A surface rich in lysine and arginine asks a binder to pay for stripping water from charged groups while also covering the small nonpolar patches between them. This was the problem posed to an antibody Fv by a site on the ENTH domain of the putative clathrin assembly protein At2g01920 from Arabidopsis thaliana.

Target sequence: LITATDEKFTAAVIKATSHNDVSMDIENVQFIYRYIQSNPSSFKPIIRAVSLRVEHTRNWTVALKCLMLLHGLFFSGIMTVDSIGRLPFDLSGFGRRKSRFSRTGRFNIFVRAYFMFLDERSILYYNKNMIR

Starting Fv: VH: QVQLVQSGAEVKKPGASVKVSCKAFGYKFLVYHIHWVRQAPGQGLEWVGWIYPSDGDTKYAQKFQGRVTMTRDTSISTAYMELSRLRSDDTAVYYCARLGYGDDIPENPVWGQGTMVTVSS VL: DIQMTQSPSSVSASVGDRVTIACRASQDIDDDLNWYQQRPGKAPQLLIYAADDLQSGVPSRFSGSGSGTDFTLTINSLQPEDFATYYCQQDNFNPWTFGGGTKLEIK

All structures and effects were computed, and none was measured by experiment. Each candidate was built on, and ranked against, the best design so far, called the baseline. Binder residues carry the prefix H: or L: for the heavy or light chain, target residues carry none, and numbering is sequential along each chain.

The replacement L:Asp53→Gln produced weaker predicted binding. The aspartate, in CDR-L2, had formed a salt bridge with Arg97, whereas the glutamine variant could not be placed reliably on the target. Glutamine is polar but neutral, which suggested that the negative charge mattered here. The starting design remained the baseline.

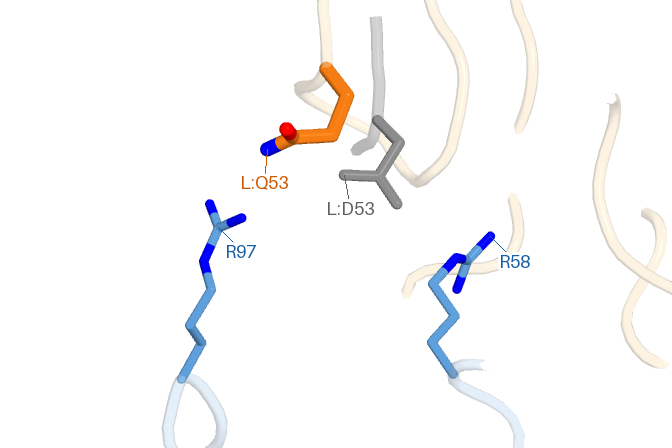
L:Asp53→Gln is shown with Arg58 and Arg97, with the old side chain in gray, the new one in orange and target residues in blue. These views use one predicted model apiece and draw its polar contacts as dashes; only those that persist from model to model count as bonds in the text.

Computationally, the candidate carrying H:Leu30→Lys/H:Asp103→Tyr/H:Asp104→Glu/L:Asp32→Tyr bound far less favorably than the baseline and was dropped. H:Leu30 had rested against Glu7, and H:Asp103 in CDR-H3 had paired with Arg53 while hydrogen bonding to Ser18 and the His19 backbone. The other two aspartates had only grazed the target. No dependable binding geometry emerged. Removing two acids and adding a lysine may have been costly against a basic surface, but no single replacement could be blamed.

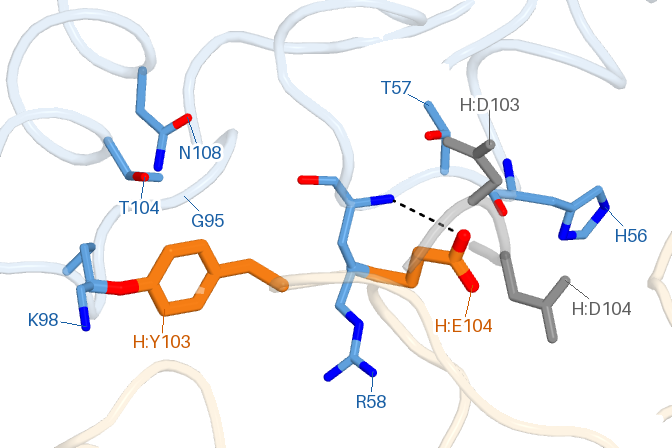
H:Asp103→Tyr/H:Asp104→Glu is shown with target residues including His56, Arg58 and Lys98, with the old binder superimposed on the new pose.

With H:Lys28→Phe/L:Asn94→His, the binder was predicted to hold the target about as firmly as before. In CDR-H1, the phenylalanine lay against Ile2, Thr3 and Glu7, where the lysine had merely brushed Ile2. In CDR-L3, the histidine turned a marginal contact with Asn20 into packing and a hydrogen bond, although the L:Asp91 backbone lost its own bond to that residue. The added contacts brought no clear benefit, and neither replacement was kept.

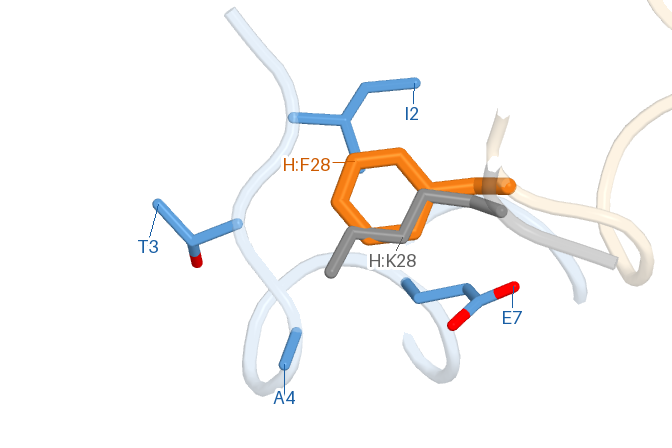
H:Lys28→Phe is shown with Ile2, Thr3, Ala4 and Glu7.

H:Leu30→Thr/H:Gly102→Leu produced much weaker predicted binding and was set aside. H:Leu30 had packed against Glu7, and H:Gly102 had sat at the edge of contact with Arg53. The new complex was too uncertain for contacts to be assigned. Threonine offers less nonpolar surface than leucine, and a leucine in place of glycine could have crowded or reshaped CDR-H3, but these possibilities were not separated.

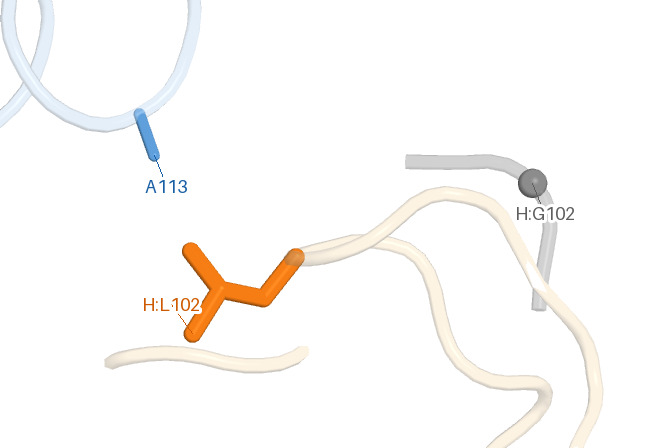
H:Gly102→Leu is shown with Ala113, with the old binder superimposed on the new pose.

In the calculations, the candidate carrying H:Ser54→Tyr/H:Gly102→Pro bound more favorably than the baseline and replaced it. The serine in CDR-H2 had scarcely reached Ala11, whereas the tyrosine covered both Ala11 and Ala12, whose small side chains leave room for a ring on the helix surface. The proline made only glancing contact with Asn20 and Arg53, so any contribution from it probably came through loop conformation. Elsewhere, H:Ile105 gained packing with His56 and H:Asp103 lost its contacts with Ser18. The gain could be credited only to the pair.

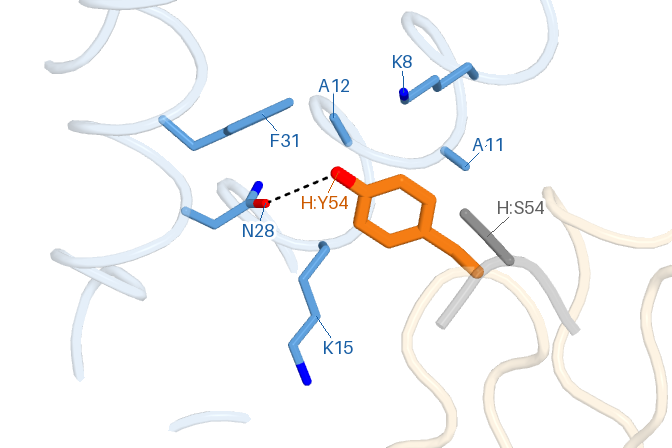
H:Ser54→Tyr is shown with Lys8, Ala11, Ala12, Lys15, Asn28 and Phe31.

With H:Lys28→Ser/H:Leu30→Ile/H:Ile105→Tyr/L:Trp96→Tyr, the modelled binder held the target slightly more firmly. In the baseline model, H:Lys28 had lain along Ile2, Thr3 and Glu7; the shorter serine engaged only Glu7 but hydrogen bonded to it. H:Ile30 added packing with Lys8 while giving up a backbone hydrogen bond to Glu7. H:Tyr105 exchanged the isoleucine's His56 contacts for packing against Arg58, and L:Tyr96 made no persistent contact where tryptophan had skimmed Asn20. These trades were consistent with a small net gain, and all four replacements were carried forward.

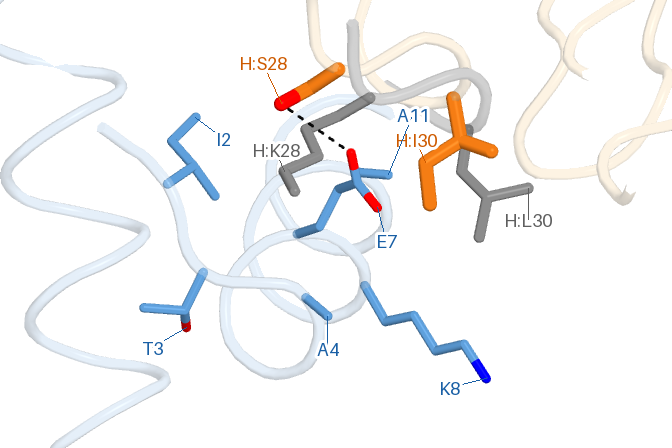
H:Lys28→Ser/H:Leu30→Ile is shown with target residues including Ile2, Thr3, Glu7 and Lys8.

H:Tyr52→Phe/H:Glu107→Gly produced slightly tighter predicted binding and became the baseline. The phenylalanine in CDR-H2 covered Ala11, Ile14 and Lys15 just as the tyrosine had, suggesting that the hydroxyl was dispensable. Position H:107 made no lasting target contact in either form. H:Asp104 gained packing with His56 while H:Asp103 lost packing with Ser18, and the contacts did not clearly explain the improvement.

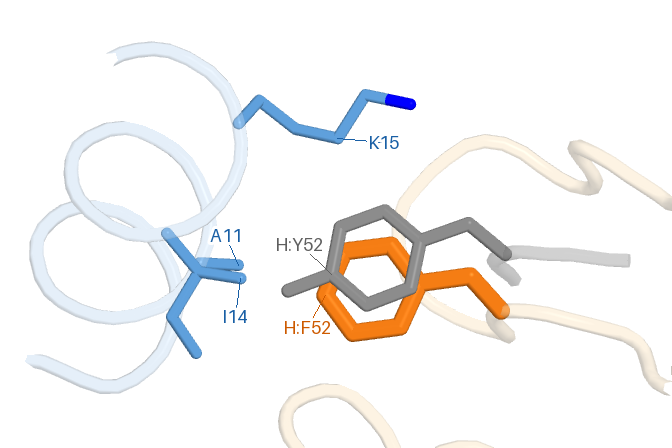
H:Tyr52→Phe is shown with Ala11, Ile14 and Lys15.

Computationally, the binder carrying H:Phe52→Leu bound less favorably than the baseline. Leucine kept the contact with Lys15 but no longer reached Ala11 or Ile14, and the binder shifted on the target. Hydrophobicity alone therefore appeared insufficient, as this stretch of helix seemed to need the breadth of an aromatic ring. Phenylalanine was retained.

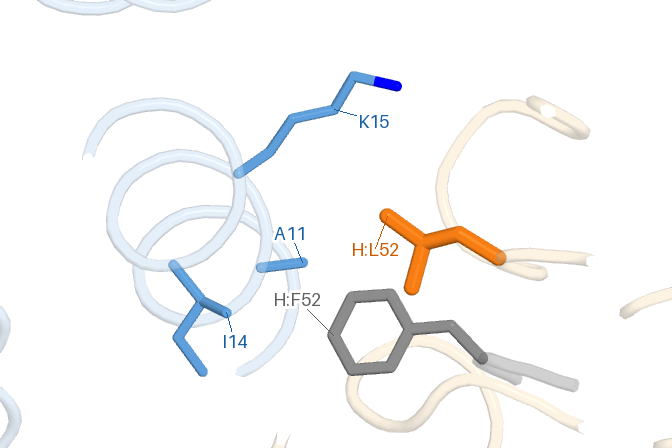
H:Phe52→Leu is shown with Ala11, Ile14 and Lys15.

With L:Asp30→Tyr, the binder was predicted to hold the target less firmly. The aspartate in CDR-L1 had hydrogen bonded to Thr104, whereas the tyrosine packed against Arg103 and hydrogen bonded to it. In the heavy chain, H:Asp103 gained contacts with Ser18 but lost its salt bridge to Arg53. The ring's contacts apparently did not make up for removing a small acid beside a basic loop, and the baseline stood.

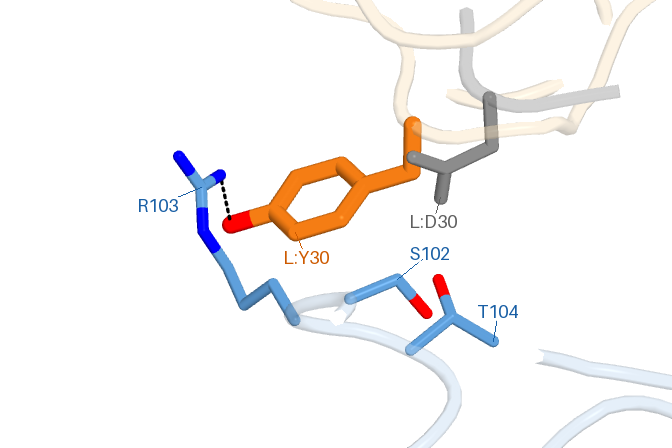
L:Asp30→Tyr is shown with Ser102, Arg103 and Thr104.

H:Asp103→Thr left predicted binding essentially unaltered. The aspartate had formed a salt bridge with Arg53, hydrogen bonds involving His19 and Thr57, and packing with His19 and Val62. Threonine preserved only the His19 packing. However, the binder moved so that H:Pro102 met His19 and H:Tyr105 met Thr10 and Ile14, which may have offset the losses. The salt bridge thus appeared replaceable, but the threonine was not adopted.

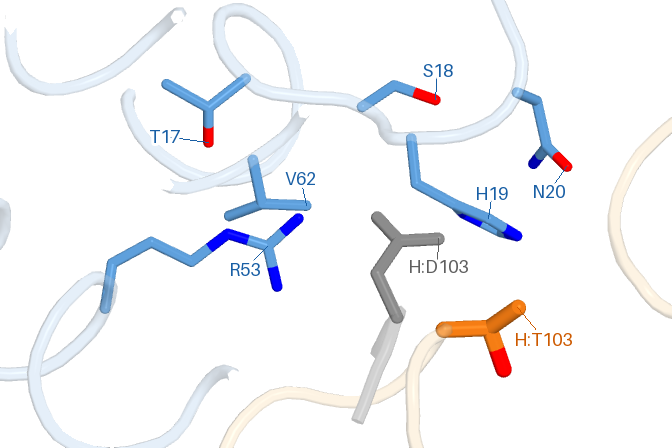
H:Asp103→Thr is shown with Thr17, Ser18, His19, Asn20, Arg53 and Val62.

The candidate carrying H:Phe52→Leu/L:Tyr49→Lys was computed to bind far less favorably than the baseline and was discarded. The leucine kept only a faint contact with Lys15, and as the binder shifted, H:Tyr54 and H:Asp55 lost their packing with that residue. Framework position L:49 had no stable target contact before or after. Because the loss exceeded that for leucine alone, the lysine probably added a penalty, perhaps through repulsion from the basic surface.

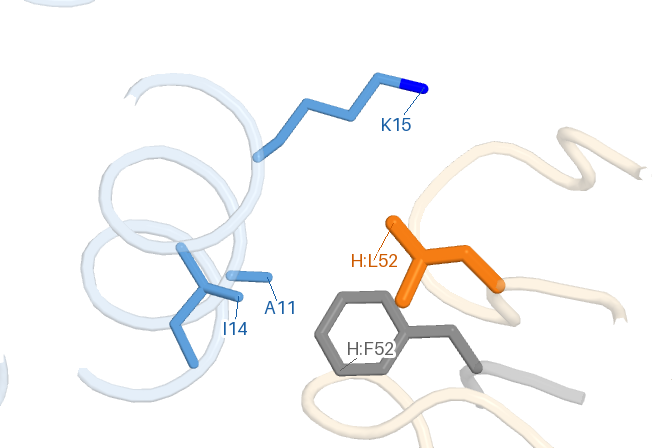
H:Phe52→Leu is shown in this candidate with Ala11, Ile14 and Lys15.

With H:Ile30→His/L:Asp53→Tyr, the modelled binder held the target less firmly. The histidine maintained packing with Glu7 and added a hydrogen bond to it. The tyrosine lay against Arg97 and Lys98 but could not reproduce the aspartate's salt bridge to Arg97, and the binding geometry changed. The result agreed with the earlier glutamine variant in pointing to a need for negative charge at L:53, although the histidine may also have contributed. Neither replacement was kept.

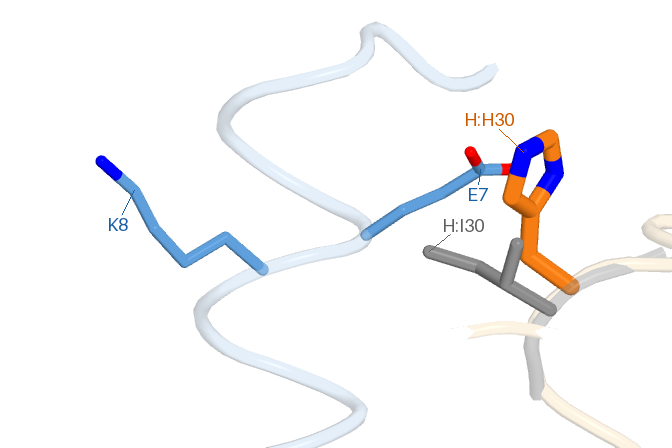
H:Ile30→His is shown with Glu7 and Lys8.

H:Asp103→Ser produced weaker predicted binding, so aspartate stayed. In a shifted complex, the serine contacted His56 and Thr57, and the aspartate's interactions with His19, Arg53 and Val62 were gone. Since threonine had lost the same charge at no evident cost, charge alone did not explain this result. The difference may have lain in threonine's extra methyl group and its continued packing against His19.

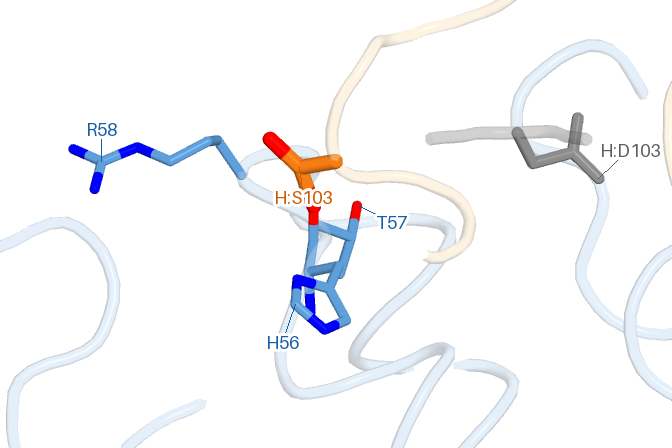
H:Asp103→Ser is shown with His56, Thr57 and Arg58, with the old binder superimposed on the new pose.

Computationally, the binder carrying H:Tyr101→Asn bound more favorably than the baseline and took its place. The tyrosine in CDR-H3 had packed against Ile14, Arg53 and His56, whereas the asparagine only lightly touched His19. The binder resettled, with H:Pro102 now against His19 and H:Asp103 engaging Ser18 through packing and a hydrogen bond, at the expense of loop contacts with Ile14, His56 and Val62. The benefit was probably indirect, with the smaller side chain letting its neighbors fit the target loop more closely.

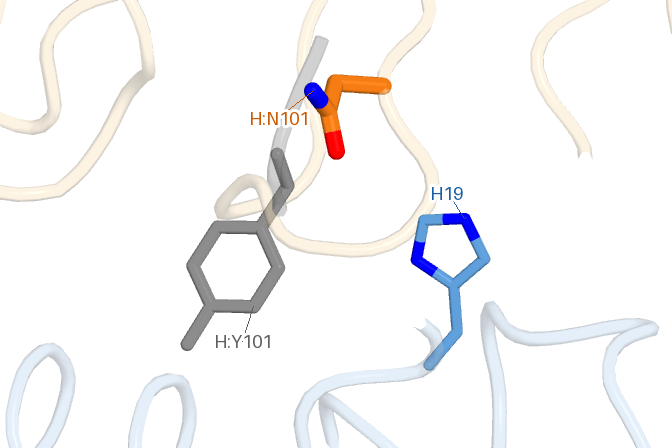
H:Tyr101→Asn is shown with His19, with the old binder superimposed on the new pose.

This candidate was the best of the series and ranked far above the start, although its interface was predicted with only moderate confidence. It carried H:Lys28→Ser/H:Leu30→Ile/H:Tyr52→Phe/H:Ser54→Tyr/H:Tyr101→Asn/H:Gly102→Pro/H:Ile105→Tyr/H:Glu107→Gly/L:Trp96→Tyr.

Final Fv: VH: QVQLVQSGAEVKKPGASVKVSCKAFGYSFIVYHIHWVRQAPGQGLEWVGWIFPYDGDTKYAQKFQGRVTMTRDTSISTAYMELSRLRSDDTAVYYCARLGNPDDYPGNPVWGQGTMVTVSS VL: DIQMTQSPSSVSASVGDRVTIACRASQDIDDDLNWYQQRPGKAPQLLIYAADDLQSGVPSRFSGSGSGTDFTLTINSLQPEDFATYYCQQDNFNPYTFGGGTKLEIK

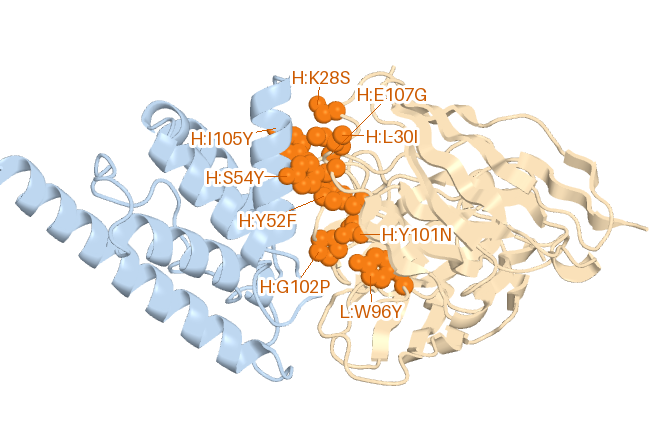
The whole final complex is shown with the target in pale blue, the binder in pale orange and the side chains that differ from the start as orange spheres.

Overall, the predictions favored aromatic coverage of the helix from Glu7 to Lys15, with acids facing the target's basic residues. The evidence was clearest for a ring at H:52. Tyrosine at H:54 and H:105, serine at H:28, isoleucine at H:30 and proline at H:102 were supported only in combinations. In CDR-H3, the models preferred asparagine to tyrosine at H:101, and at H:103 an aspartate or threonine able to pack against His19. They favored aspartate at L:30 and L:53, the latter pairing with Arg58 and Lys98 in the final model. Further salt bridges, never tested by replacement, joined H:Asp55 and H:Asp57 to Lys15, L:Asp28 to Arg103, and L:Asp31 and L:Asp52 to Lys98. The predictions argued against leucine at H:52, serine at H:103, trading the acids at L:30 or L:53 for neutral side chains and, more tentatively, adding lysines or placing leucine at H:102.